Antibody Fv substitutions at a charged surface of a bacterial PIN domain nuclease

This site on a bacterial PIN domain nuclease posed a problem of mixed chemistry. Lysines and an arginine clustered on one side, glutamates lay nearby, and aromatic and aliphatic patches sat among polar amides. An antibody Fv had to cover those patches while finding partners for the charges around them.

Target sequence: MKDKVFIDTNIFVYAFLKNKSNRIEFQKNKCARELLKNLSNNNINTISTQVCGEYYSALSKYKIPDKTIQQSLDSILEATKVQAITKNSIIKCLSLKNKYNYSYWDSLILSSALESGSSILYSEDMQNNQIINGHLTIKNPFYEILL

Starting Fv: VH: DVQLQESGPSLVKPSQTLSLTCSVTGDAVNSLQWSWIRKFPGNRLEYMGYVFFDGSTNYNPSLKSRISITRDTSKNQYYLDLNSVTTEDTATYYCANTFKGYWGQGTLVTVSA VL: DIVLTQSPATLSVTPGNSVSLSCRASQSVDEDLHWYQQKSHESPRLLIKYADMSESGIPSRFRGRGRGTRFRLSINSVETEDFGMYFCQQDNSWPYTFGGGTKLEIK

Modelled complex:
């Protein structure tokens, strides 16, 4: 059985945004696309309903047409298992926030990743290689981007 | 400066395992992706596979049952094992990070009885 | 597998003249097409990433263009150091593939 991994919002945002005039952003775009291709071949990819909302909001701020955003989100939903945020998700989120001292929203990502049974969380915003509750490892795919 | 250097045997007998080492300086082998690519006589290049920053691998389907790519982050090295070689595996073998454009010098491996 | 077809196979040119090398993909690779130069007994040297983005230190006479299935590498005013093999490479879809190469040689 393939391992479960959890994918944070900005991985999908970088994979969508192609900005050749900014070398760092374009390198992150290619890295994010490579990651998603590799994961689709080897893993069960999970996200949460929080990721969905954050993705929509982020692309709206970049003035992407609404129809395009919806089509992109539909593709993500087809390719992933979606963990719903529940009362228990919030309770666990607050415990993780106290234990690891991340923001509320980052702690909610951690809560959803743990509830999904994921072994890896791909995120730019949290500490690379940190192990959460002994079995969830945070990986930053952009750790070594040069420029 | 980033440097990649292949090492291993230049001659391997058919049915044996071809094993190569890539030694990397100036970058970490647990970053992005690190690849093995070979060039056959006649200038045909084949992308054999890679190890990704999270330790996962991807292998060319033409080689999937025979190929293994591993790494040792403490030595900053990664490795190619190609099982059950034939004379058709004779090629110059390169280690590379094609995302960043880094290539090793290449090592010619001849498979013959 | 995505097949990359390079043409011509050999291109003879007098230094000072300009040339254009072609790479055609069997299906769209978007802009994920890269150009390499390889001289005798050397490793490949990355010239152009993502169809048209020149690598650091590459002379401005090298220019790439294209998207989808049709790509070109232009070399304005070829210099003697430019002779060698040129390969295109795609990393849009696994397995990643290379073109068969174009040999640029002195006329």
């Amino acid at each position: 059985m393939k391992d479960k991994v959890f994918i944070d919002t900005n991985i999908f945002v970088y994979a969508f945004l192609k900005n050749k005039s900014n070398r760092i952003e374009f390198q992150k775009n290619k890295c994010a696309r490579e990651l998603l291709k590799n994961l689709s071949n080897n893993n069960i990819n999970t996200i949460s309903t929080q990721v969905c909302g954050e993705y929509y909001s982020a692309l709206s701020k970049y003035k992407i047409p609404d129809k395009t955003i919806q089509q992109s989100l539909d593709s993500i939903l087809e390719a992933t298992k979606v963990q719903a945020i529940t009362k228990n998700s919030i309770i666990k989120c607050l415990s993780l926030k106290n234990k690891y001292n991340y923001s509320y929203w980052d702690s909610l990502i951690l809560s959803s990743a743990l509830e999904s049974g994921s072994s890896i969380l791909y995120s730019e915003d949290m500490q690379n290689n940190q192990i959460i509750n002994g079995h969830l490892t945070i990986k930053n795919p952009f750790y070594e981007i040069l420029l | 400066d980033v440097q990649l250097q292949e090492s291993g045997p230049s001659l391997v007998k058919p049915s044996q395992t071809l094993s190569l080492t890539c030694s990397v300086t100036g970058d970490a082998v647990n970053s992005l992706q690190w690849s093995w690519i070979r060039k056959f006589p006649g200038n045909r290049l084949e992308y054999m596979g890679y190890v990704f920053f999270d330790g996962s691998t991807n292998y060319n389907p033409s080689l999937k049952s025979r190929i293994s790519i591993t790494r040792d982050t403490s030595k900053n090295q990664y490795y190619l094992d190609l099982n059950s070689v034939t004379t058709e595996d004779t090629a110059t073998y390169y280690c590379a990070n094609t995302f960043k454009g880094y290539w090793g010098q290449g090592t010619l491996v001849t498979v013959s009885a | 597998d995505i097949v990359l077809t390079q043409s011509p196979a050999t291109l003879s040119v007098t230094p000072g003249n300009s040339v254009s090398l072609s790479c055609r993909a069997s299906q769209s690779v978007d802009e994920d097409l890269h150009w390499y130069q390889q001289k005798s007994h050397e490793s490949p040297r990355l010239l152009i990433k993502y169809a048209d983005m020149s690598e650091s230190g590459i002379p401005s006479r090298f220019r790439g263009r294209g998207r989808g299935t049709r790509f070109r590498l232009s070399i304005n005013s070829v210099e003697t150091e430019d002779f060698g093999m040129y390969f295109c490479q795609q990393d849009n879809s696994w397995p990643y593939t290379f073109g068969g190469g174009t040999k640029l040689e002195i006329k």

All structures were models, and whether a substitution helped or hurt binding was computed, with no measurement to confirm it. Numbering runs sequentially along each chain and follows no antibody scheme. Binder residues carry the label VH or VL, and unlabelled residues belong to the target. Each mutant was made from, and compared with, the best design so far, called the template.

VL D52E gave a large predicted loss. In the starting design, VL Asp52 in CDR-L2 formed a salt bridge with Lys20, whereas the mutant could not be placed on the target with confidence. Glutamate keeps the charge and adds a methylene, so the reach of the acid may have mattered, although no reliable structure was available to support this.

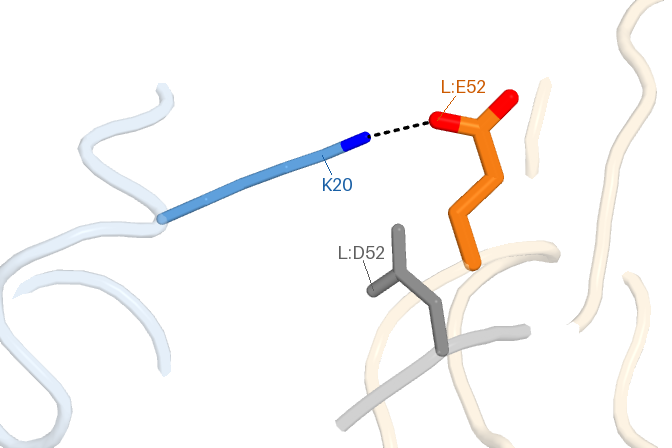
VL D52E is shown beside Lys20, with the old side chain in gray, the new one in orange and target residues in blue. Each close-up shows one of several predicted models, with close polar atoms joined by dashes; the text counts only contacts that most of the models share.

VH S31A + VL M53W came out ahead in the prediction and became the template. VH Ser31 in CDR-H1 had rested against Glu144, which the alanine only grazed. In CDR-L2, the tryptophan took over the methionine's packing against Lys20, Arg23 and Phe26, while VL Ser54 lost a backbone hydrogen bond to Arg23. A broad indole plausibly suited a patch made of an aromatic ring and long basic side chains, but the pairing left each substitution's share unknown.

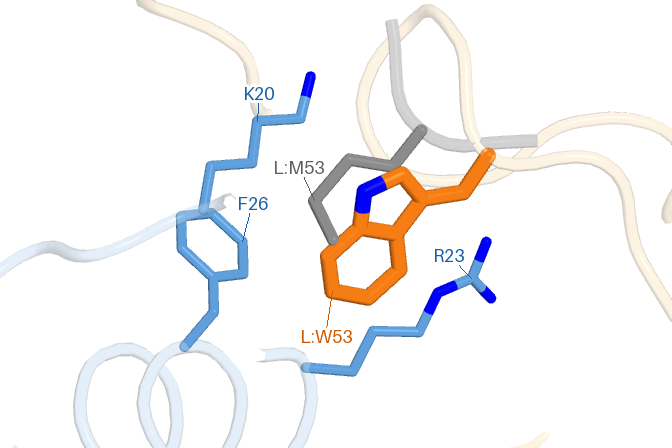
VL M53W is shown with Lys20, Arg23 and Phe26.

VH T98S left predicted binding essentially unchanged and was not kept. Neither threonine nor serine made a lasting target contact from this CDR-H3 position, so the methyl group appeared dispensable. New packing between VH Phe53 and Lys139 brought no evident benefit.

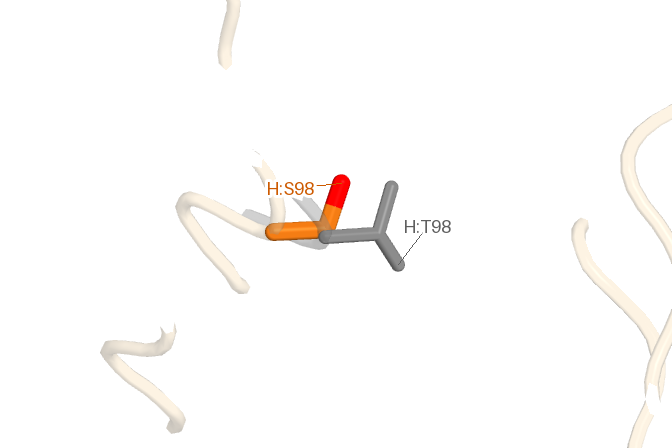
VH T98S is shown with no target residue near enough to draw.

VH S56G + VL W94F produced a predicted gain, and both substitutions were carried forward. VH Ser56 in CDR-H2 had hydrogen-bonded to Asn38, while the glycine only brushed Asn38 and Asn42. VH Asp54 now bonded to Asn38 instead, the VH Thr57 backbone reached Asn41, and VH Leu32 packed on Glu34, though some packing on Leu35 and Tyr122 was lost. Neither aromatic residue at VL position 94 in CDR-L3 touched the target consistently. Glycine may have let CDR-H2 settle differently, but an indirect contribution from VL could not be excluded.

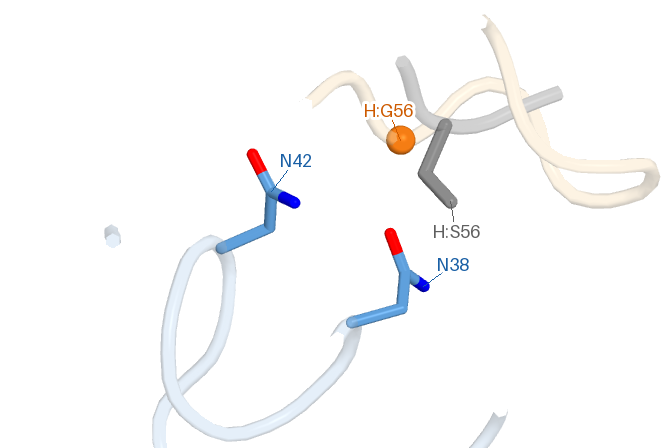
VH S56G is shown with Asn38 and Asn42.

With VH D54I, the design was predicted to bind far more weakly. The CDR-H2 aspartate had hydrogen-bonded to Asn38 and Tyr122, whereas isoleucine merely packed against the tyrosine. The VH Thr57 backbone also lost its bonds to Asn41 and Asn42. A hydrocarbon side chain cannot accept hydrogen bonds, and its loss of polar anchoring probably loosened the neighbouring loop.

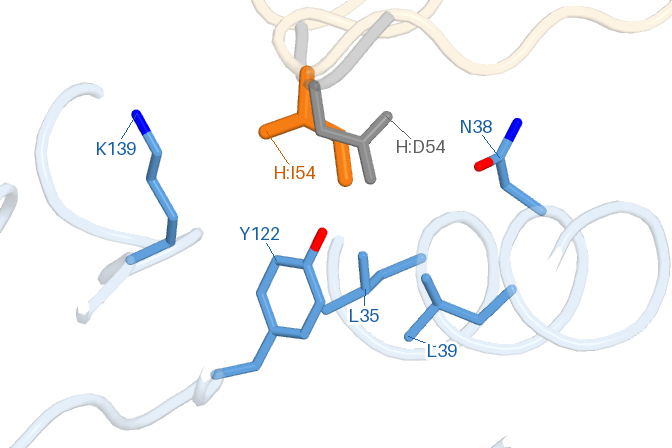
VH D54I is shown with Leu35, Asn38, Leu39, Tyr122 and Lys139.

VH F99Y + VL D91S fell far behind in the prediction. VH Phe99 in CDR-H3 had packed on Lys30 and Glu34, but the tyrosine made only glancing contact with Gln27 and Ile145. VL Asp91 in CDR-L3 had supplied a salt bridge to Lys30 and backbone hydrogen bonds to Lys30 and Lys37, none of which survived with serine. Both substitutions withdrew a partner from Lys30, a likely cost that could not be divided between them.

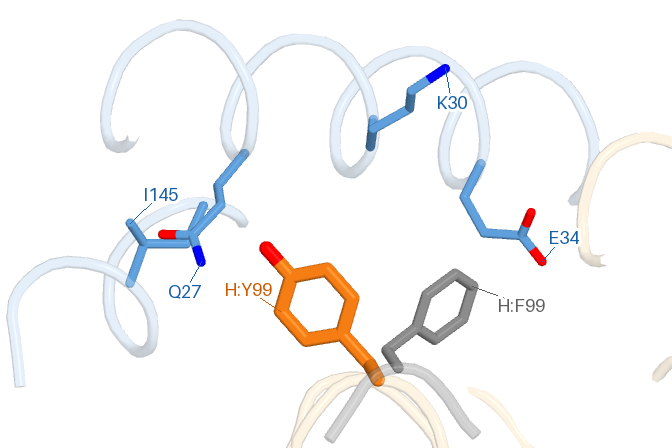
VH F99Y is shown with Gln27, Lys30, Glu34 and Ile145.

A large predicted loss also followed VH T57L + VL Y50W. The CDR-H2 leucine lacked the backbone hydrogen bonds that threonine had made to Asn41 and Asn42. In CDR-L2, tryptophan still covered Phe26 and Lys30 and added Gln27, but it lost the tyrosine's backbone bond to Lys20. Since any of these residues could offer the same backbone groups, the bulkier side chains had presumably displaced the loops.

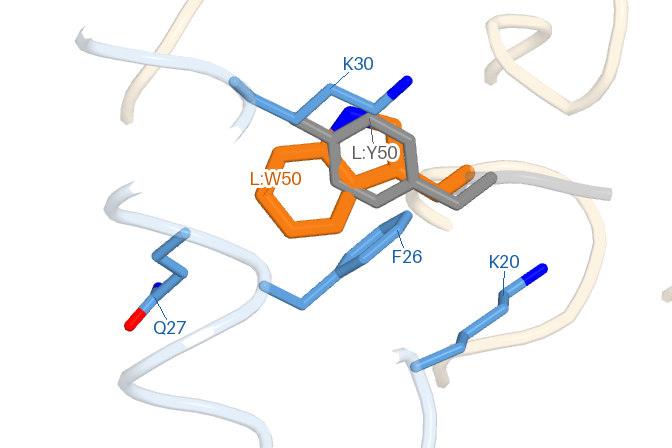
VL Y50W is shown with Lys20, Phe26, Gln27 and Lys30.

VH G56S + VL W53M, which restored two starting residues, was predicted to bind much more weakly. Serine recovered its hydrogen bond to Asn38, but VH Asp54 lost its own bond to that residue and VH Phe52 no longer packed on it. Methionine held only Lys20, giving up the tryptophan's contact with Arg23 and Phe26. The result suggested that VH Gly56, VL Trp53 or both had mattered in the earlier gains, since their partner substitutions were still present.

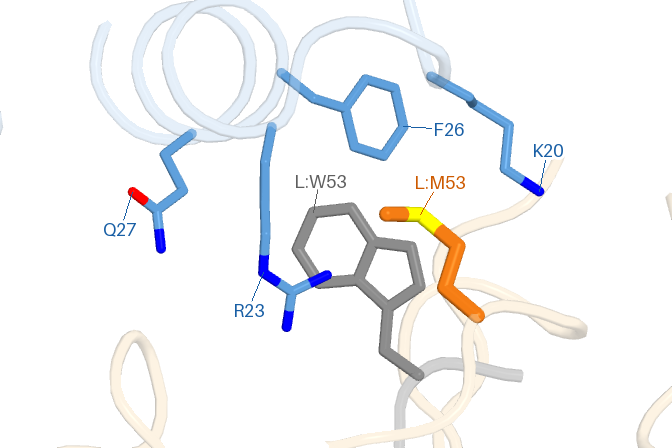
VL W53M is shown with Lys20, Arg23, Phe26 and Gln27.

VH D54S + VH F99Y came out far behind in the prediction. Serine kept the hydrogen bond to Tyr122 but not the one to Asn38. The Fv shifted on the target, with VH Tyr99 lying against Glu144 and Ile145 instead of Lys30 and Glu34, and VH Leu32 leaving Cys31 and Glu34. As with isoleucine, the replacement did only part of the aspartate's work, although the tyrosine may have shared the blame.

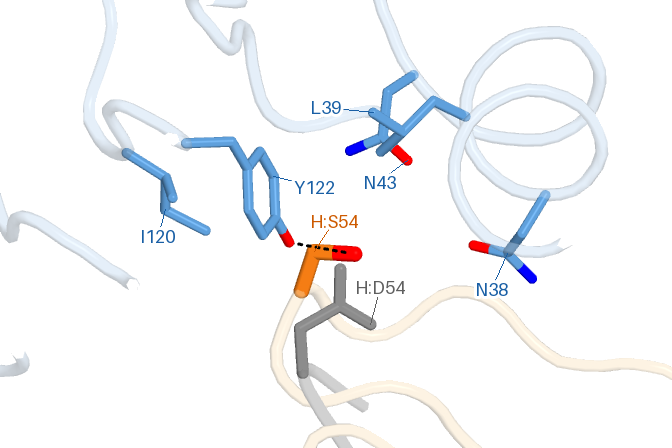
VH D54S is shown with Asn38, Leu39, Asn43, Ile120 and Tyr122.

For VH F52G + VL W53F, the predicted loss was again large. VH Phe52 in CDR-H2 had covered Glu34, Leu35 and Asn38, and glycine left no stable contact there as the Fv changed position. The phenylalanine in VL still met Lys20, Arg23 and Phe26, as tryptophan had. Removal of the VH ring was therefore the more apparent cause, though the smaller VL ring was never tested alone.

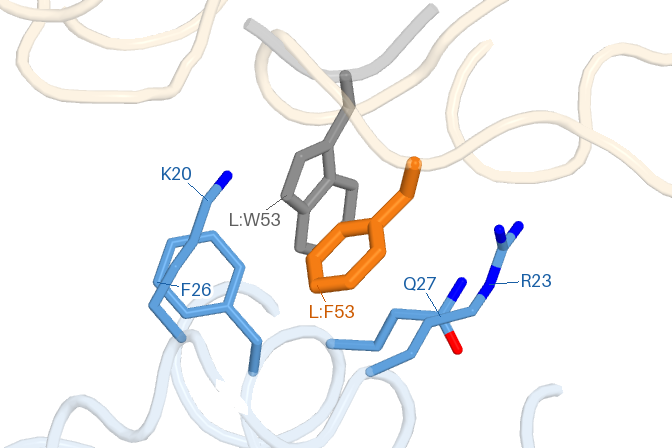
VL W53F is shown with Lys20, Arg23, Phe26 and Gln27.

VL D30E was predicted to bind more weakly. Both acids formed a salt bridge from CDR-L1 to Lys18, so the local contact did not explain the result. Across the interface, VH Leu32 lost Cys31 and Glu34, and VH Phe52 lost Glu34, raising the possibility that the longer side chain disturbed the seating of the Fv.

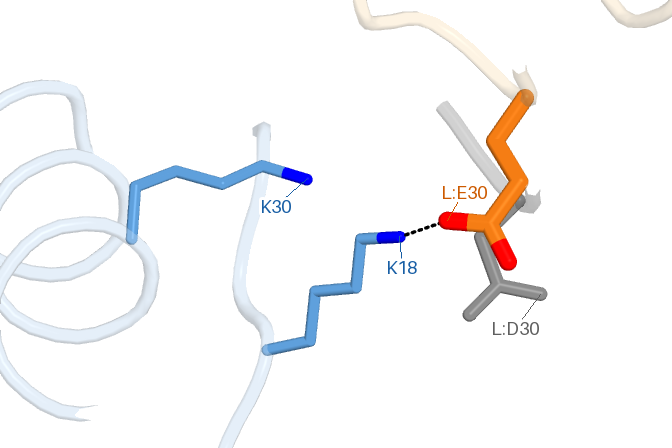
VL D30E is shown with Lys18 and Lys30.

VH Y50N brought a predicted gain and became the new template. The CDR-H2 tyrosine had scarcely reached Asn38, and asparagine made no persistent target contact, yet the Fv moved. The backbones of VH Asn30 and VH Ala31 now hydrogen-bonded to Lys139, and VH Asn30 packed on Tyr143. VH Leu32 left Cys31 and Glu34, and VH Phe53 left Pro141. The benefit seemed indirect: removing a bulky, little-used ring may have allowed a better fit of CDR-H1.

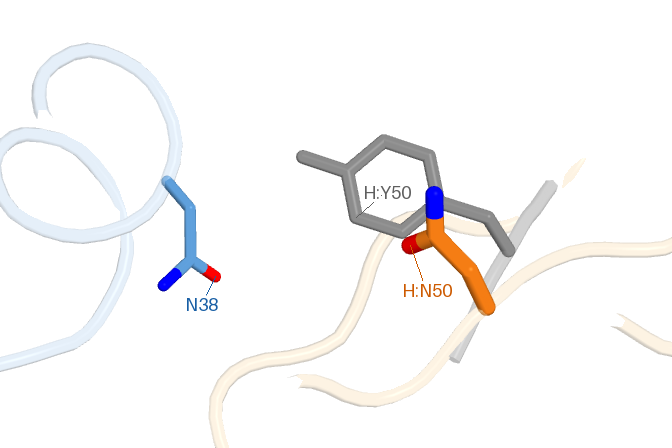
VH Y50N is shown with Asn38.

Against this template, VH F52H + VH G56N came out behind in the prediction. Histidine retained packing on Glu34 and Asn38 but lost Leu35, as might be expected of a smaller, more polar ring. Asparagine, unlike the lightly touching glycine, packed on Asn42 and hydrogen-bonded to Asn43. Those additions apparently did not offset the loss of the CDR-H1 backbone bonds to Lys139 and of VH Leu32 packing on Leu35.

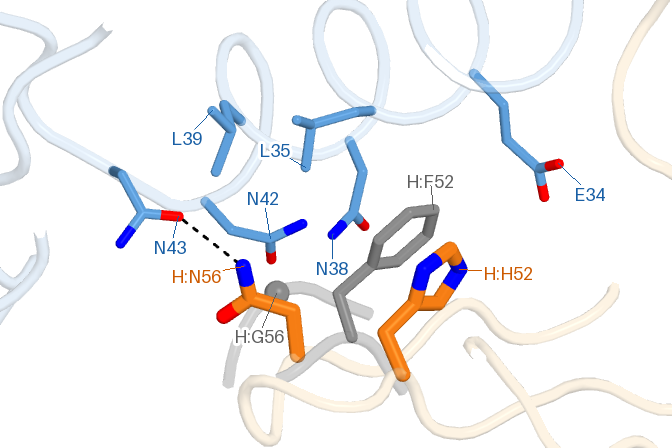
VH F52H + VH G56N is shown with Glu34, Leu35, Asn38, Leu39, Asn42 and Asn43.

VH F99Y + VH K100L gave a predicted loss. In the template, VH Phe99 lay against Gln27, Glu144 and Ile145. Tyrosine kept Glu144 but turned toward Cys31 and Glu34, hydrogen-bonding to both, while VH Phe52 lost Glu34. Leucine preserved the lysine's packing on Glu144 but not its hydrogen bonds to the backbone of Glu144 and Leu147. The missing amine was a plausible cause, although tyrosine at VH position 99 had also appeared only in mutants that fell behind.

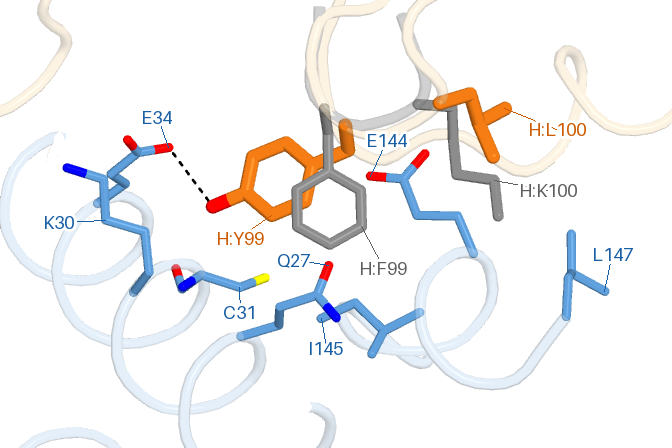
VH F99Y + VH K100L is shown with Gln27, Lys30, Cys31, Glu34, Glu144, Ile145 and Leu147.

VH N58F + VL D30S came out about level in the prediction and was not adopted. Phenylalanine packed on Lys37, Asn38 and Asn41, where the CDR-H2 asparagine had made only marginal contacts. VL Asp30 was by now barely in reach of Lys18, and serine behaved likewise. Unless the two effects cancelled, an extra ring on this polar edge added little, and the VL charge was dispensable in this pose.

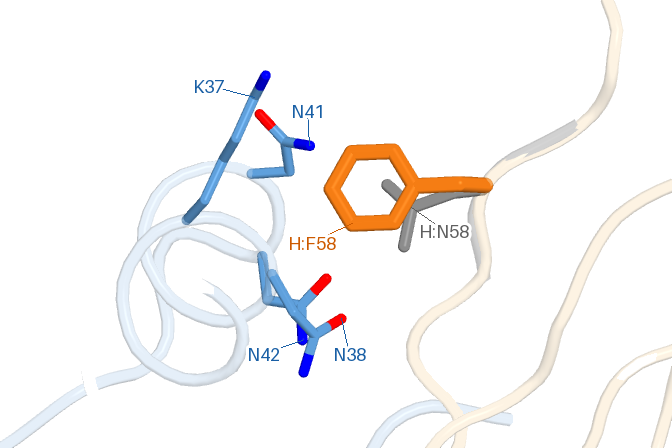
VH N58F is shown with Lys37, Asn38, Asn41 and Asn42.

VH Q33T + VH D54R resulted in a large predicted loss, with no dependable model of the complex. In the template, VH Gln33 in CDR-H1 hydrogen-bonded to Glu34. VH Asp54 bonded to Asn38, Asn43 and Tyr122 and paired its backbone with that of Asp3. Threonine was probably too short to replace glutamine, and arginine reversed the charge and added bulk at a closely engaged position. Either could have been responsible.

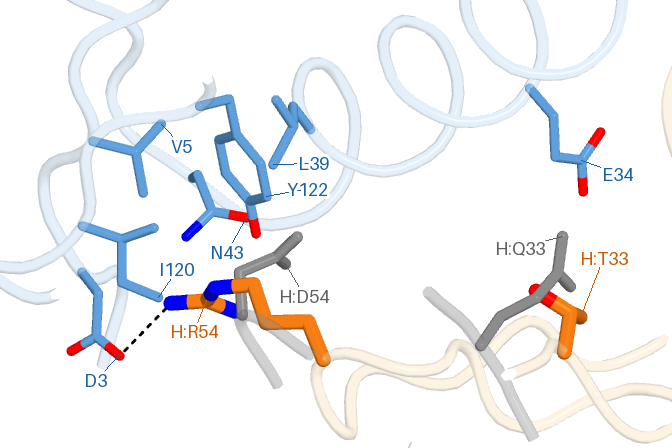
VH D54R + VH Q33T is shown with Asp3, Val5, Glu34, Leu39, Asn43, Ile120 and Tyr122.

VL S54G made no appreciable difference to predicted binding, and the template stood. Serine and glycine both just skirted Arg23, consistent with a peripheral CDR-L2 position. The backbone bond from VH Asn30 to Lys139 disappeared without an evident penalty.

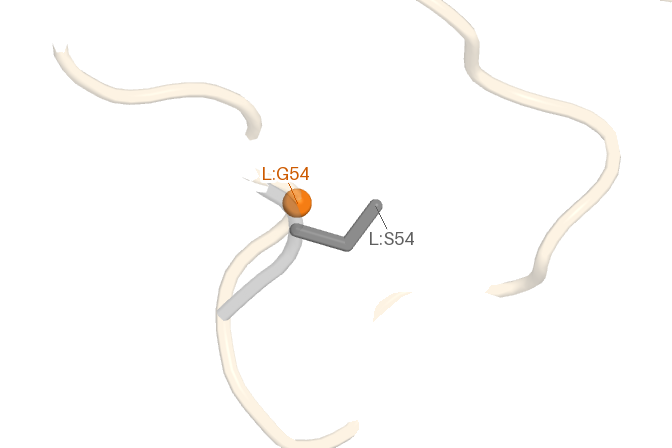
VL S54G is shown with no target residue close enough to draw.

The best design overall was the template established by VH Y50N. It carried VH S31A + VH Y50N + VH S56G + VL M53W + VL W94F, came out far ahead of the start in the prediction, and had a confidently modelled interface.

Final Fv: VH: DVQLQESGPSLVKPSQTLSLTCSVTGDAVNALQWSWIRKFPGNRLEYMGNVFFDGGTNYNPSLKSRISITRDTSKNQYYLDLNSVTTEDTATYYCANTFKGYWGQGTLVTVSA VL: DIVLTQSPATLSVTPGNSVSLSCRASQSVDEDLHWYQQKSHESPRLLIKYADWSESGIPSRFRGRGRGTRFRLSINSVETEDFGMYFCQQDNSFPYTFGGGTKLEIK

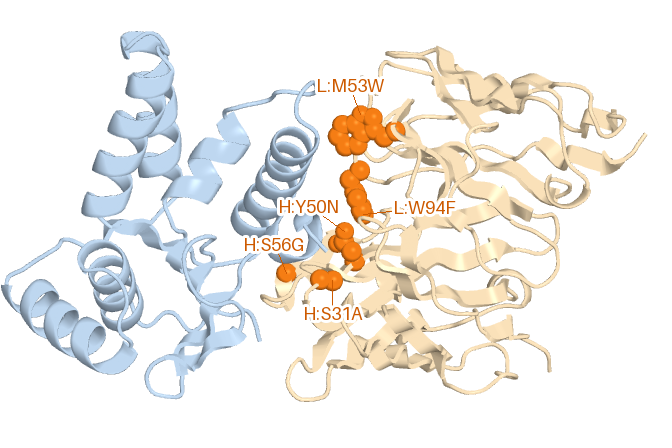
The final complex is shown with the target in pale blue, the binder in pale orange and side chains that differ from the start as orange spheres.

Taken together, the predictions favored aromatic packing bordered by well-placed acids on the basic side of the site. VL Tyr50 and VL Trp53 covered Phe26 and its neighbours, VL Asp52 paired with Lys20, VL Glu31 with Lys18, and VL Asp32 and VL Asp91 with Lys30. On the other side, the models favored a hydrophobic ring at VH position 52 over Leu35 and a short acid at VH position 54 among Asn38, Asn43 and Tyr122. VH Phe99 and the amine of VH Lys100 engaged the target's C-terminal residues, and VH Gln33 and VL Tyr96 offered hydrogen bonds to Glu34. Smaller residues at VH positions 50 and 56 appeared to leave room for this fit.

The predictions argued against lengthening the acids at VL positions 30 and 52, replacing VH Asp54, or trading backbone hydrogen bonds for bulk. They also disfavored mutants that gave up VH Phe52, VH Phe99 or VL Trp53, though that evidence came only from paired substitutions.